# Side-chain substitutions in a minibinder against a DUF3144 protein

The site on the DUF3144 domain-containing protein from Kistimonas scapharcae posed a problem of mixed chemistry. Its helices displayed aromatic and aliphatic side chains among charged and polar ones, so a binder had to cover nonpolar surface while accommodating groups that prefer water.

Target sequence: MKPLTDEEFFAIVNHLLAITYRYADTSEIALSTLGKAILTAAAHFNAHMVASNDEPSCTEQDEAIASLTEQYHQVLRARLDFYESHPPGEQRQP

Starting sequence of the three-helix, 81-residue minibinder: SNKLTAYELADLRLANFVPLLVKGDASPERIRRMAKSVVKSVREAVPKPLTKKEIDALIEWTVAKLREYTASERAKLAAAQ

This is the structural model for those sequences.
Amino acid sequence: MKPLTDEEFFAIVNHLLAITYRYADTSEIALSTLGKAILTAAAHFNAHMVASNDEPSCTEQDEAIASLTEQYHQVLRARLDFYESHPPGEQRQP
Amino acid sequence: SNKLTAYELADLRLANFVPLLVKGDASPERIRRMAKSVVKSVREAVPKPLTKKEIDALIEWTVAKLREYTASERAKLAAAQ
Repeated sequence: MKPLTDEEFFAIVNHLLAITYRYADTSEIALSTLGKAILTAAAHFNAHMVASNDEPSCTEQDEAIASLTEQYHQVLRARLDFYESHPPGEQRQP
Repeated sequence: SNKLTAYELADLRLANFVPLLVKGDASPERIRRMAKSVVKSVREAVPKPLTKKEIDALIEWTVAKLREYTASERAKLAAAQ
């Protein structure tokens, strides 16, 4: 497996966001509810990856939870810091 | 309604690329490649296809925003010295 460049990685992230916003645009579901759905989907995917690798011990499961939680926290904090500096401003309609 | 404009959708995605530009190469070619990637993602999110004129305008807007946000972030890092 070849590693992704940072640009390729974030292109995937932006594609997943596109799916989410397209779903929001075609439904009357609140964005906060979709945010919960994405968080739930990510947890399910990562739990499957952990469970699929050699029968993990309780300690290994706890370490995976701590690591994934910290990664999420760091990304969420970084994006909130970015939007604090660059609030979504006036937007032109297409 | 939950609808975001194409410009709002592009703006949301800049957070994923600006840090790379701040810490690395911010050449016009790289910025334009990133802007096209952002706009591709926006086109996937909007239900009505954008016209070529709208796509070109959004690319140029995104290029300008990537440059603006990168300069702002670099200035903040320099001021923190």

All structures and effects described here came from computational prediction, and none was measured. Each step modified the parent sequence, meaning the best binder design up to that point.

## 1. Position 73

E to R at position 73, in helix 3, weakened predicted binding. The glutamate had hydrogen-bonded to target H86, an interaction that a longer, positive arginine may not have reproduced. The variant could not be placed reliably and was dropped.

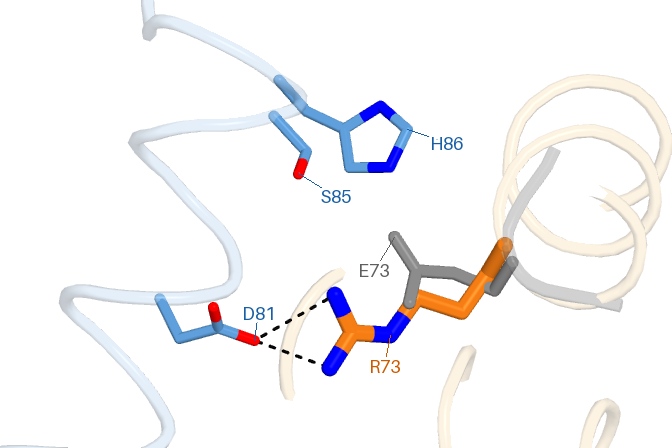
E to R at position 73 near target D81, S85 and H86, with the old side chain gray, the new one orange and target residues blue. Dashes in these pictures mark polar contacts in a single prediction; the discussion ignores those that don't recur across predictions.

## 2. Positions 15 and 44

A to F at position 15 with E to V at position 44 gave a poorer predicted binder. Binder A15 (helix 1) had rested against target F82, and binder E44 (helix 2) had hydrogen-bonded to target H15. Crowding and the loss of a polar partner were both plausible causes, but the new geometry was uncertain.

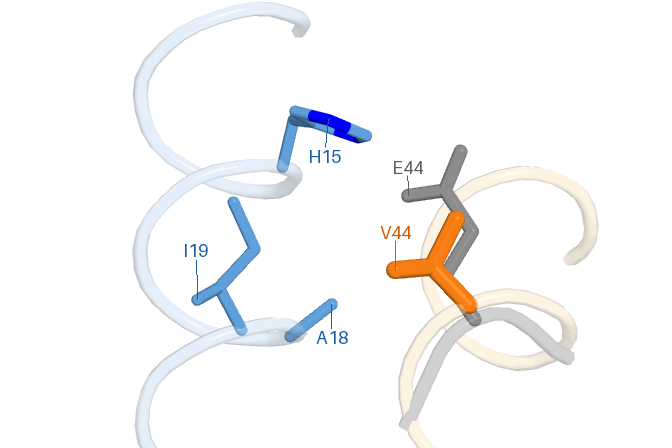
E to V at position 44, with target H15, A18 and I19.

## 3. Position 11

Computed binding went down sharply with D to Y at position 11. This helix 1 aspartate had only grazed target P88, G89 and Q91, and the variant gave no dependable complex. Such marginal contacts did not explain the loss.

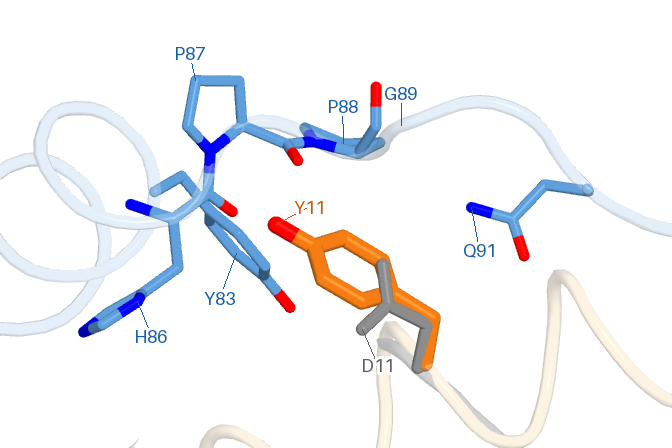
D to Y at position 11, overlaid on the parent pose near target Y83, P88, G89 and Q91.

## 4. Position 41

S to N at position 41, in helix 2, left predicted binding about the same and was not kept. Asparagine still touched target N14 but lacked serine's hydrogen bond to its backbone. Binder R13 bonded to that backbone instead, perhaps compensating.

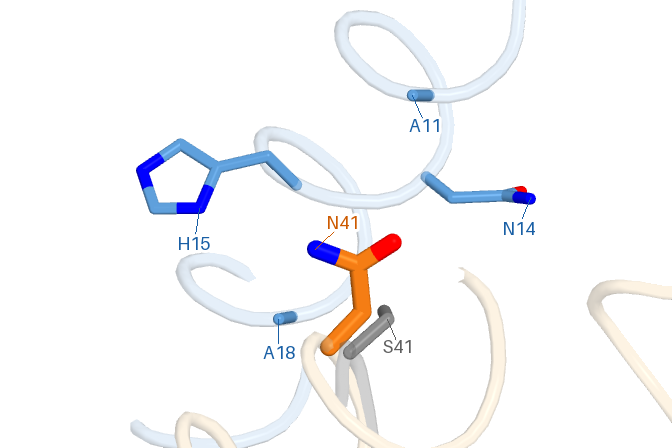
S to N at position 41, with target A11, N14, H15 and A18.

## 5. Positions 2 and 45

Predicted binding was weaker after N to D at position 2 and A to L at position 45. Binder loop residue N2 had hydrogen-bonded to the backbone of target I29, while binder A45 (helix 2) lay against target A18. Aspartate lacks the amide donor and leucine needs more room, but without a reliable structure neither could be singled out.

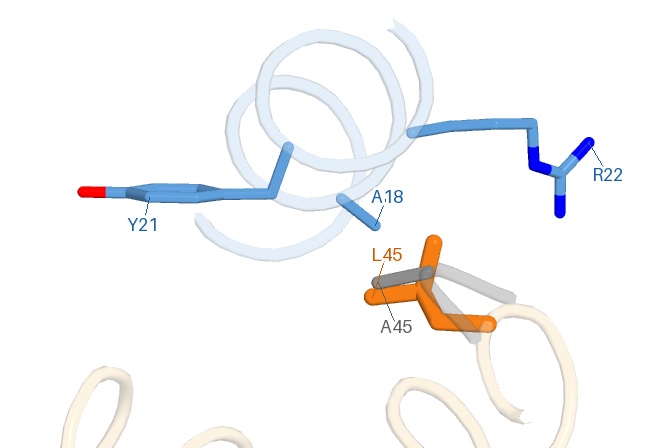
A to L at position 45, with target A18, Y21 and R22.

## 6. Position 17

F to Y at position 17, in helix 1, strengthened predicted binding. The ring stayed against target F10 and the residue gained a hydrogen bond to target N14, suggesting that tyrosine suited this boundary between aromatic and polar surface. Binder A15 also reached target Y83, although binder V46 lost a backbone hydrogen bond to target R22. This variant became the parent sequence.

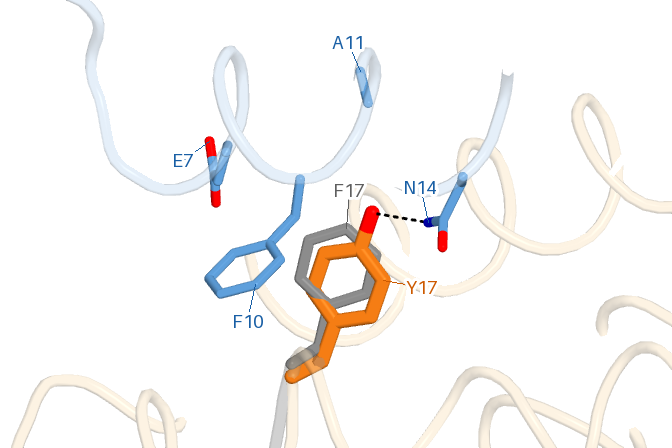
F to Y at position 17, with target E7, F10, A11 and N14.

## 7. Positions 17 and 33

Y to K at position 17 with R to E at position 33 produced a far poorer predicted binder, with no trustworthy placement. Lysine removed the ring that had met target F10, and glutamate put a like charge where helix 2 had formed a salt bridge with target E7. Either could have contributed.

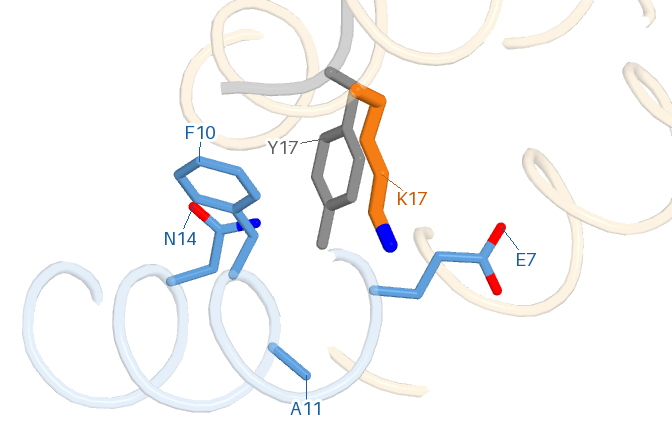
Y to K at position 17, with target E7, F10, A11 and N14.

## 8. Positions 5 and 67

With T to R at position 5 and R to E at position 67, computed binding held roughly steady, and neither was retained. Binder R5, in the N-terminal loop, formed a salt bridge with target D25, as did binder E8 with target R92. The loop, however, gave up earlier contacts with target I29, D25 and Y21, possibly cancelling the gain. Position 67, in helix 3, had no persistent partner.

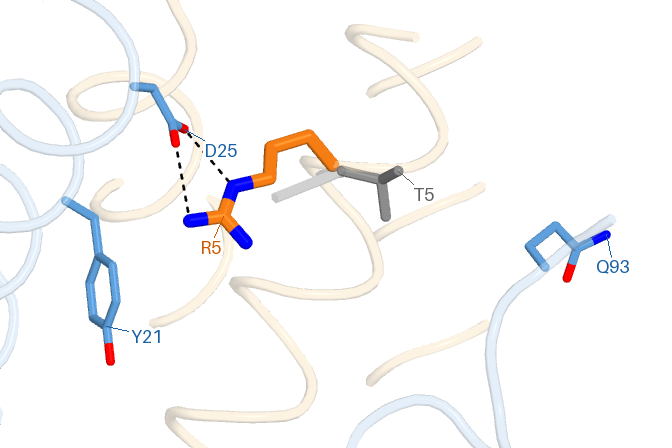
T to R at position 5, with target Y21, D25 and Q93.

## 9. Positions 8 and 17

E to D at position 8 with Y to F at position 17 lowered computed binding. The first shortened a helix 1 side chain that had touched target G89, and the second removed the hydroxyl available to target N14. The decline agreed with step 6, although the complex was uncertain and aspartate may have shared responsibility.

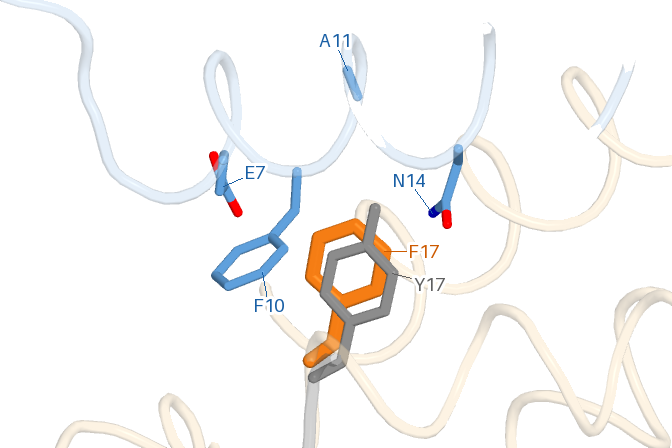
Y to F at position 17, with target E7, F10, A11 and N14.

## 10. Position 64

A to E at position 64 made little difference to predicted binding. Neither side chain engaged the target steadily from helix 3, and the parent sequence stood.

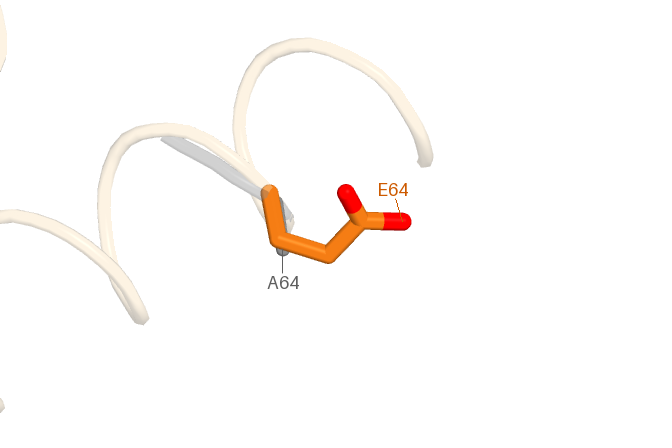
A to E at position 64, with no target residue close enough to show.

## 11. Position 13

Predicted binding was much stronger with R to F at position 13, in helix 1. Arginine had leaned on target N14, whereas phenylalanine spanned target N14, L17 and A18 and hydrogen-bonded to that asparagine through its own backbone. Covering this largely nonpolar patch with a ring probably outweighed the contacts that binder L12 lost with target Y83. The substitution was carried forward alongside Y17.

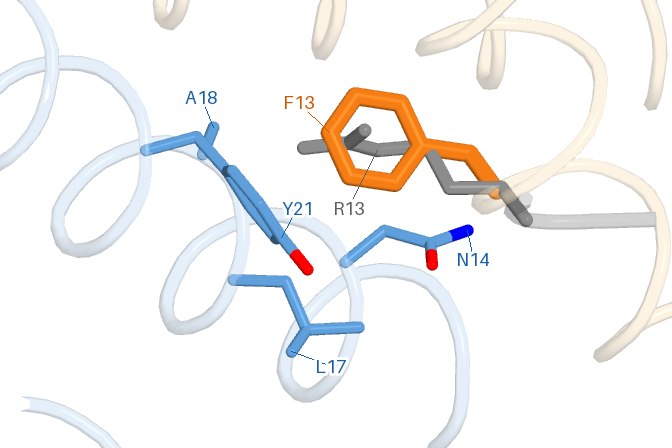
R to F at position 13, with target N14, L17, A18 and Y21.

## 12. Positions 41 and 69

S to G at position 41 with Y to L at position 69 sent computed binding far down. Glycine lost serine's contact with target N14, and leucine, in helix 3, kept target H86 but no longer reached target F82. Reduced packing or a more flexible helix 2 could have been responsible, and the two substitutions were not separated.

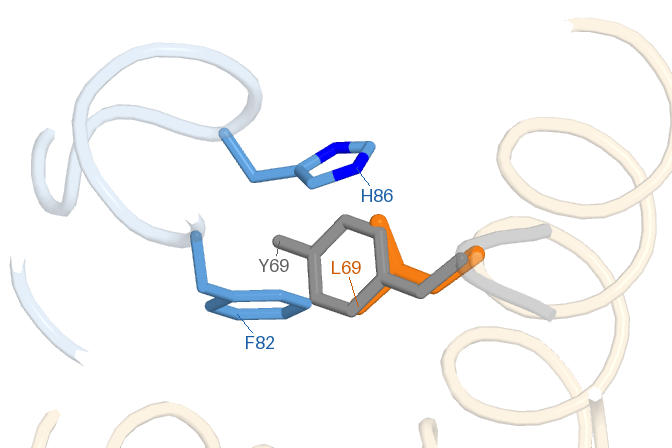
Y to L at position 69, with target F82 and H86.

## 13. Position 57

Computed binding was essentially unchanged by A to E at position 57, which was not adopted. This helix 3 position made no lasting target contact before or after.

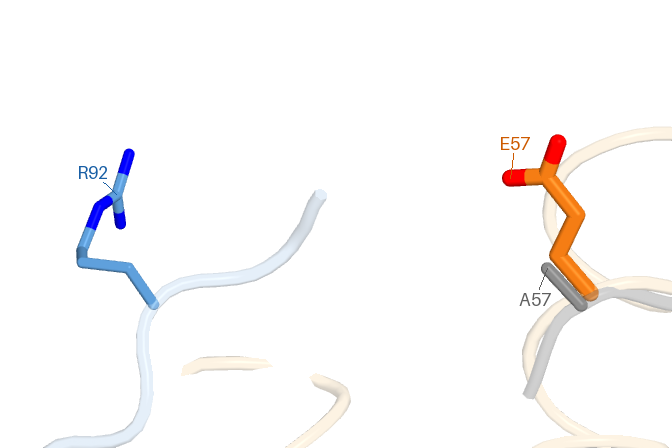
A to E at position 57, with target R92.

## 14. Position 9

L to F at position 9, in helix 1, made predicted binding much weaker. Both residues contacted target Y21, but binder L20, S41 and E44 lost interactions with target E7, N14 and R22, respectively. The larger, more rigid ring may have shifted how the binder sat.

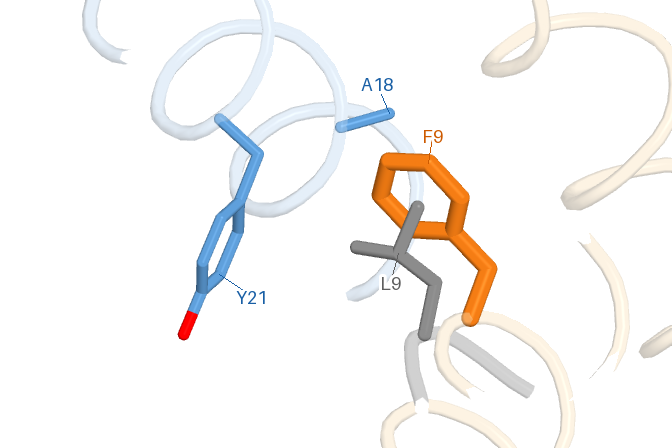
L to F at position 9, with target A18 and Y21.

## 15. Positions 3 and 8

The variant carrying K to N at position 3 and E to K at position 8 was a poorer predicted binder. Loop position 3 lost contact with target D25, whose negative charge probably suited lysine, and binder P47 parted from target R22. Position 8 only brushed target G89 and Q91 in either form, though its charge reversal could also have mattered.

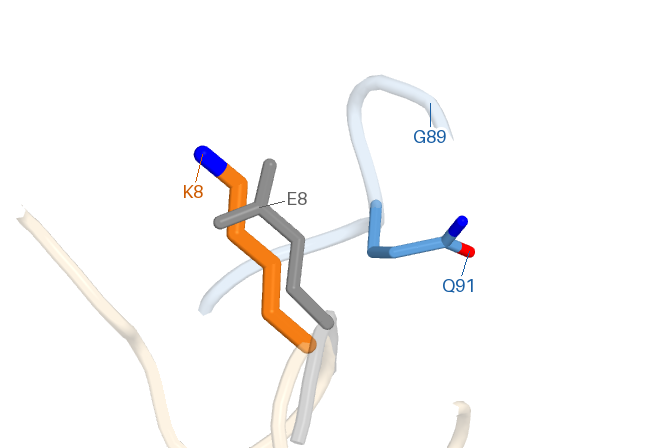
E to K at position 8, with target G89 and Q91.

## 16. Position 33

R to N at position 33 left computed binding about level and was not kept. Its salt bridge to target E7 disappeared and thus seemed dispensable, perhaps because binder R30 could pair with the same glutamate. Loss of this bridge alone was therefore unlikely to explain step 7.

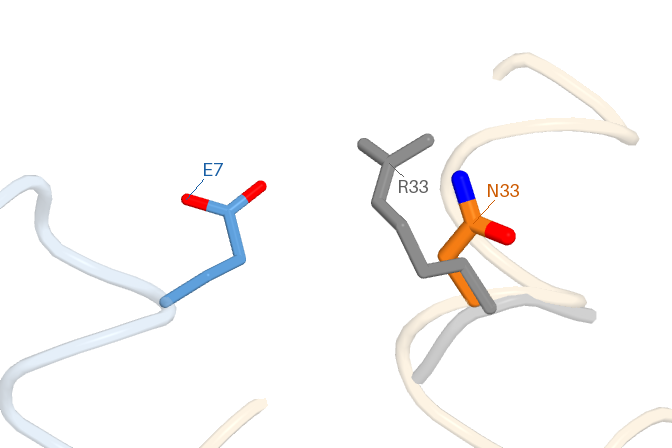
R to N at position 33, with target E7.

## 17. Positions 47 and 65

Computed binding went up with P to V at position 47 and K to Q at position 65, and both were retained. Valine, in the loop after helix 2, kept proline's contact with target D25 but not with target R22. Glutamine, in helix 3, skimmed target Q91 where lysine had lacked a steady partner, and binder W61 newly met target P94. That added packing may have helped, but neither substitution could be credited alone.

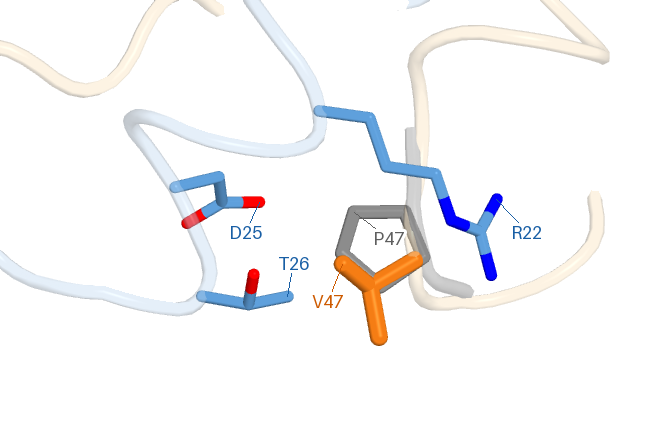
P to V at position 47, with target R22, D25 and T26.

## The resulting design and the target's preferences

The best design combined F13, Y17, V47 and Q65. It was a far better predicted binder than the starting sequence, with a confidently modelled interface.

Final sequence: SNKLTAYELADLFLANYVPLLVKGDASPERIRRMAKSVVKSVREAVVKPLTKKEIDALIEWTVAQLREYTASERAKLAAAQ

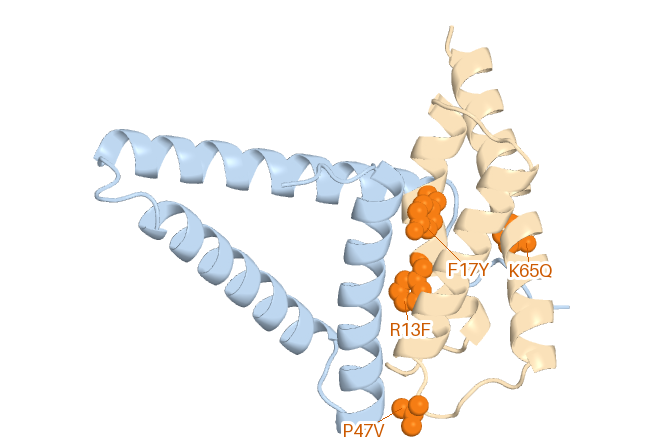
The final complex, with the target pale blue, the binder pale orange and side chains differing from the start as orange spheres.

The predictions favored two aromatic residues on binder helix 1: phenylalanine at position 13, over target N14, L17 and A18, and tyrosine at position 17, against target F10. The tyrosine's hydrogen bond to target N14 was absent from the final model, so it may not have been the whole benefit. Leucine was preferred to phenylalanine at position 9, beside target Y21, and glutamate to arginine at position 73, beside target H86.

Paired substitutions gave less certain support for keeping binder Y69 against target F82, small residues at positions 15 and 45, and polar N2, K3, S41 and E44, and for adding V47 with Q65. Glutamate at the noncontacting positions 57 and 64 brought no predicted gain. Above all, the predictions favored placing a ring on the target's L17 and A18 patch while avoiding phenylalanine at binder position 9, tyrosine at position 11, and the combinations that stripped the rings from positions 17 and 69.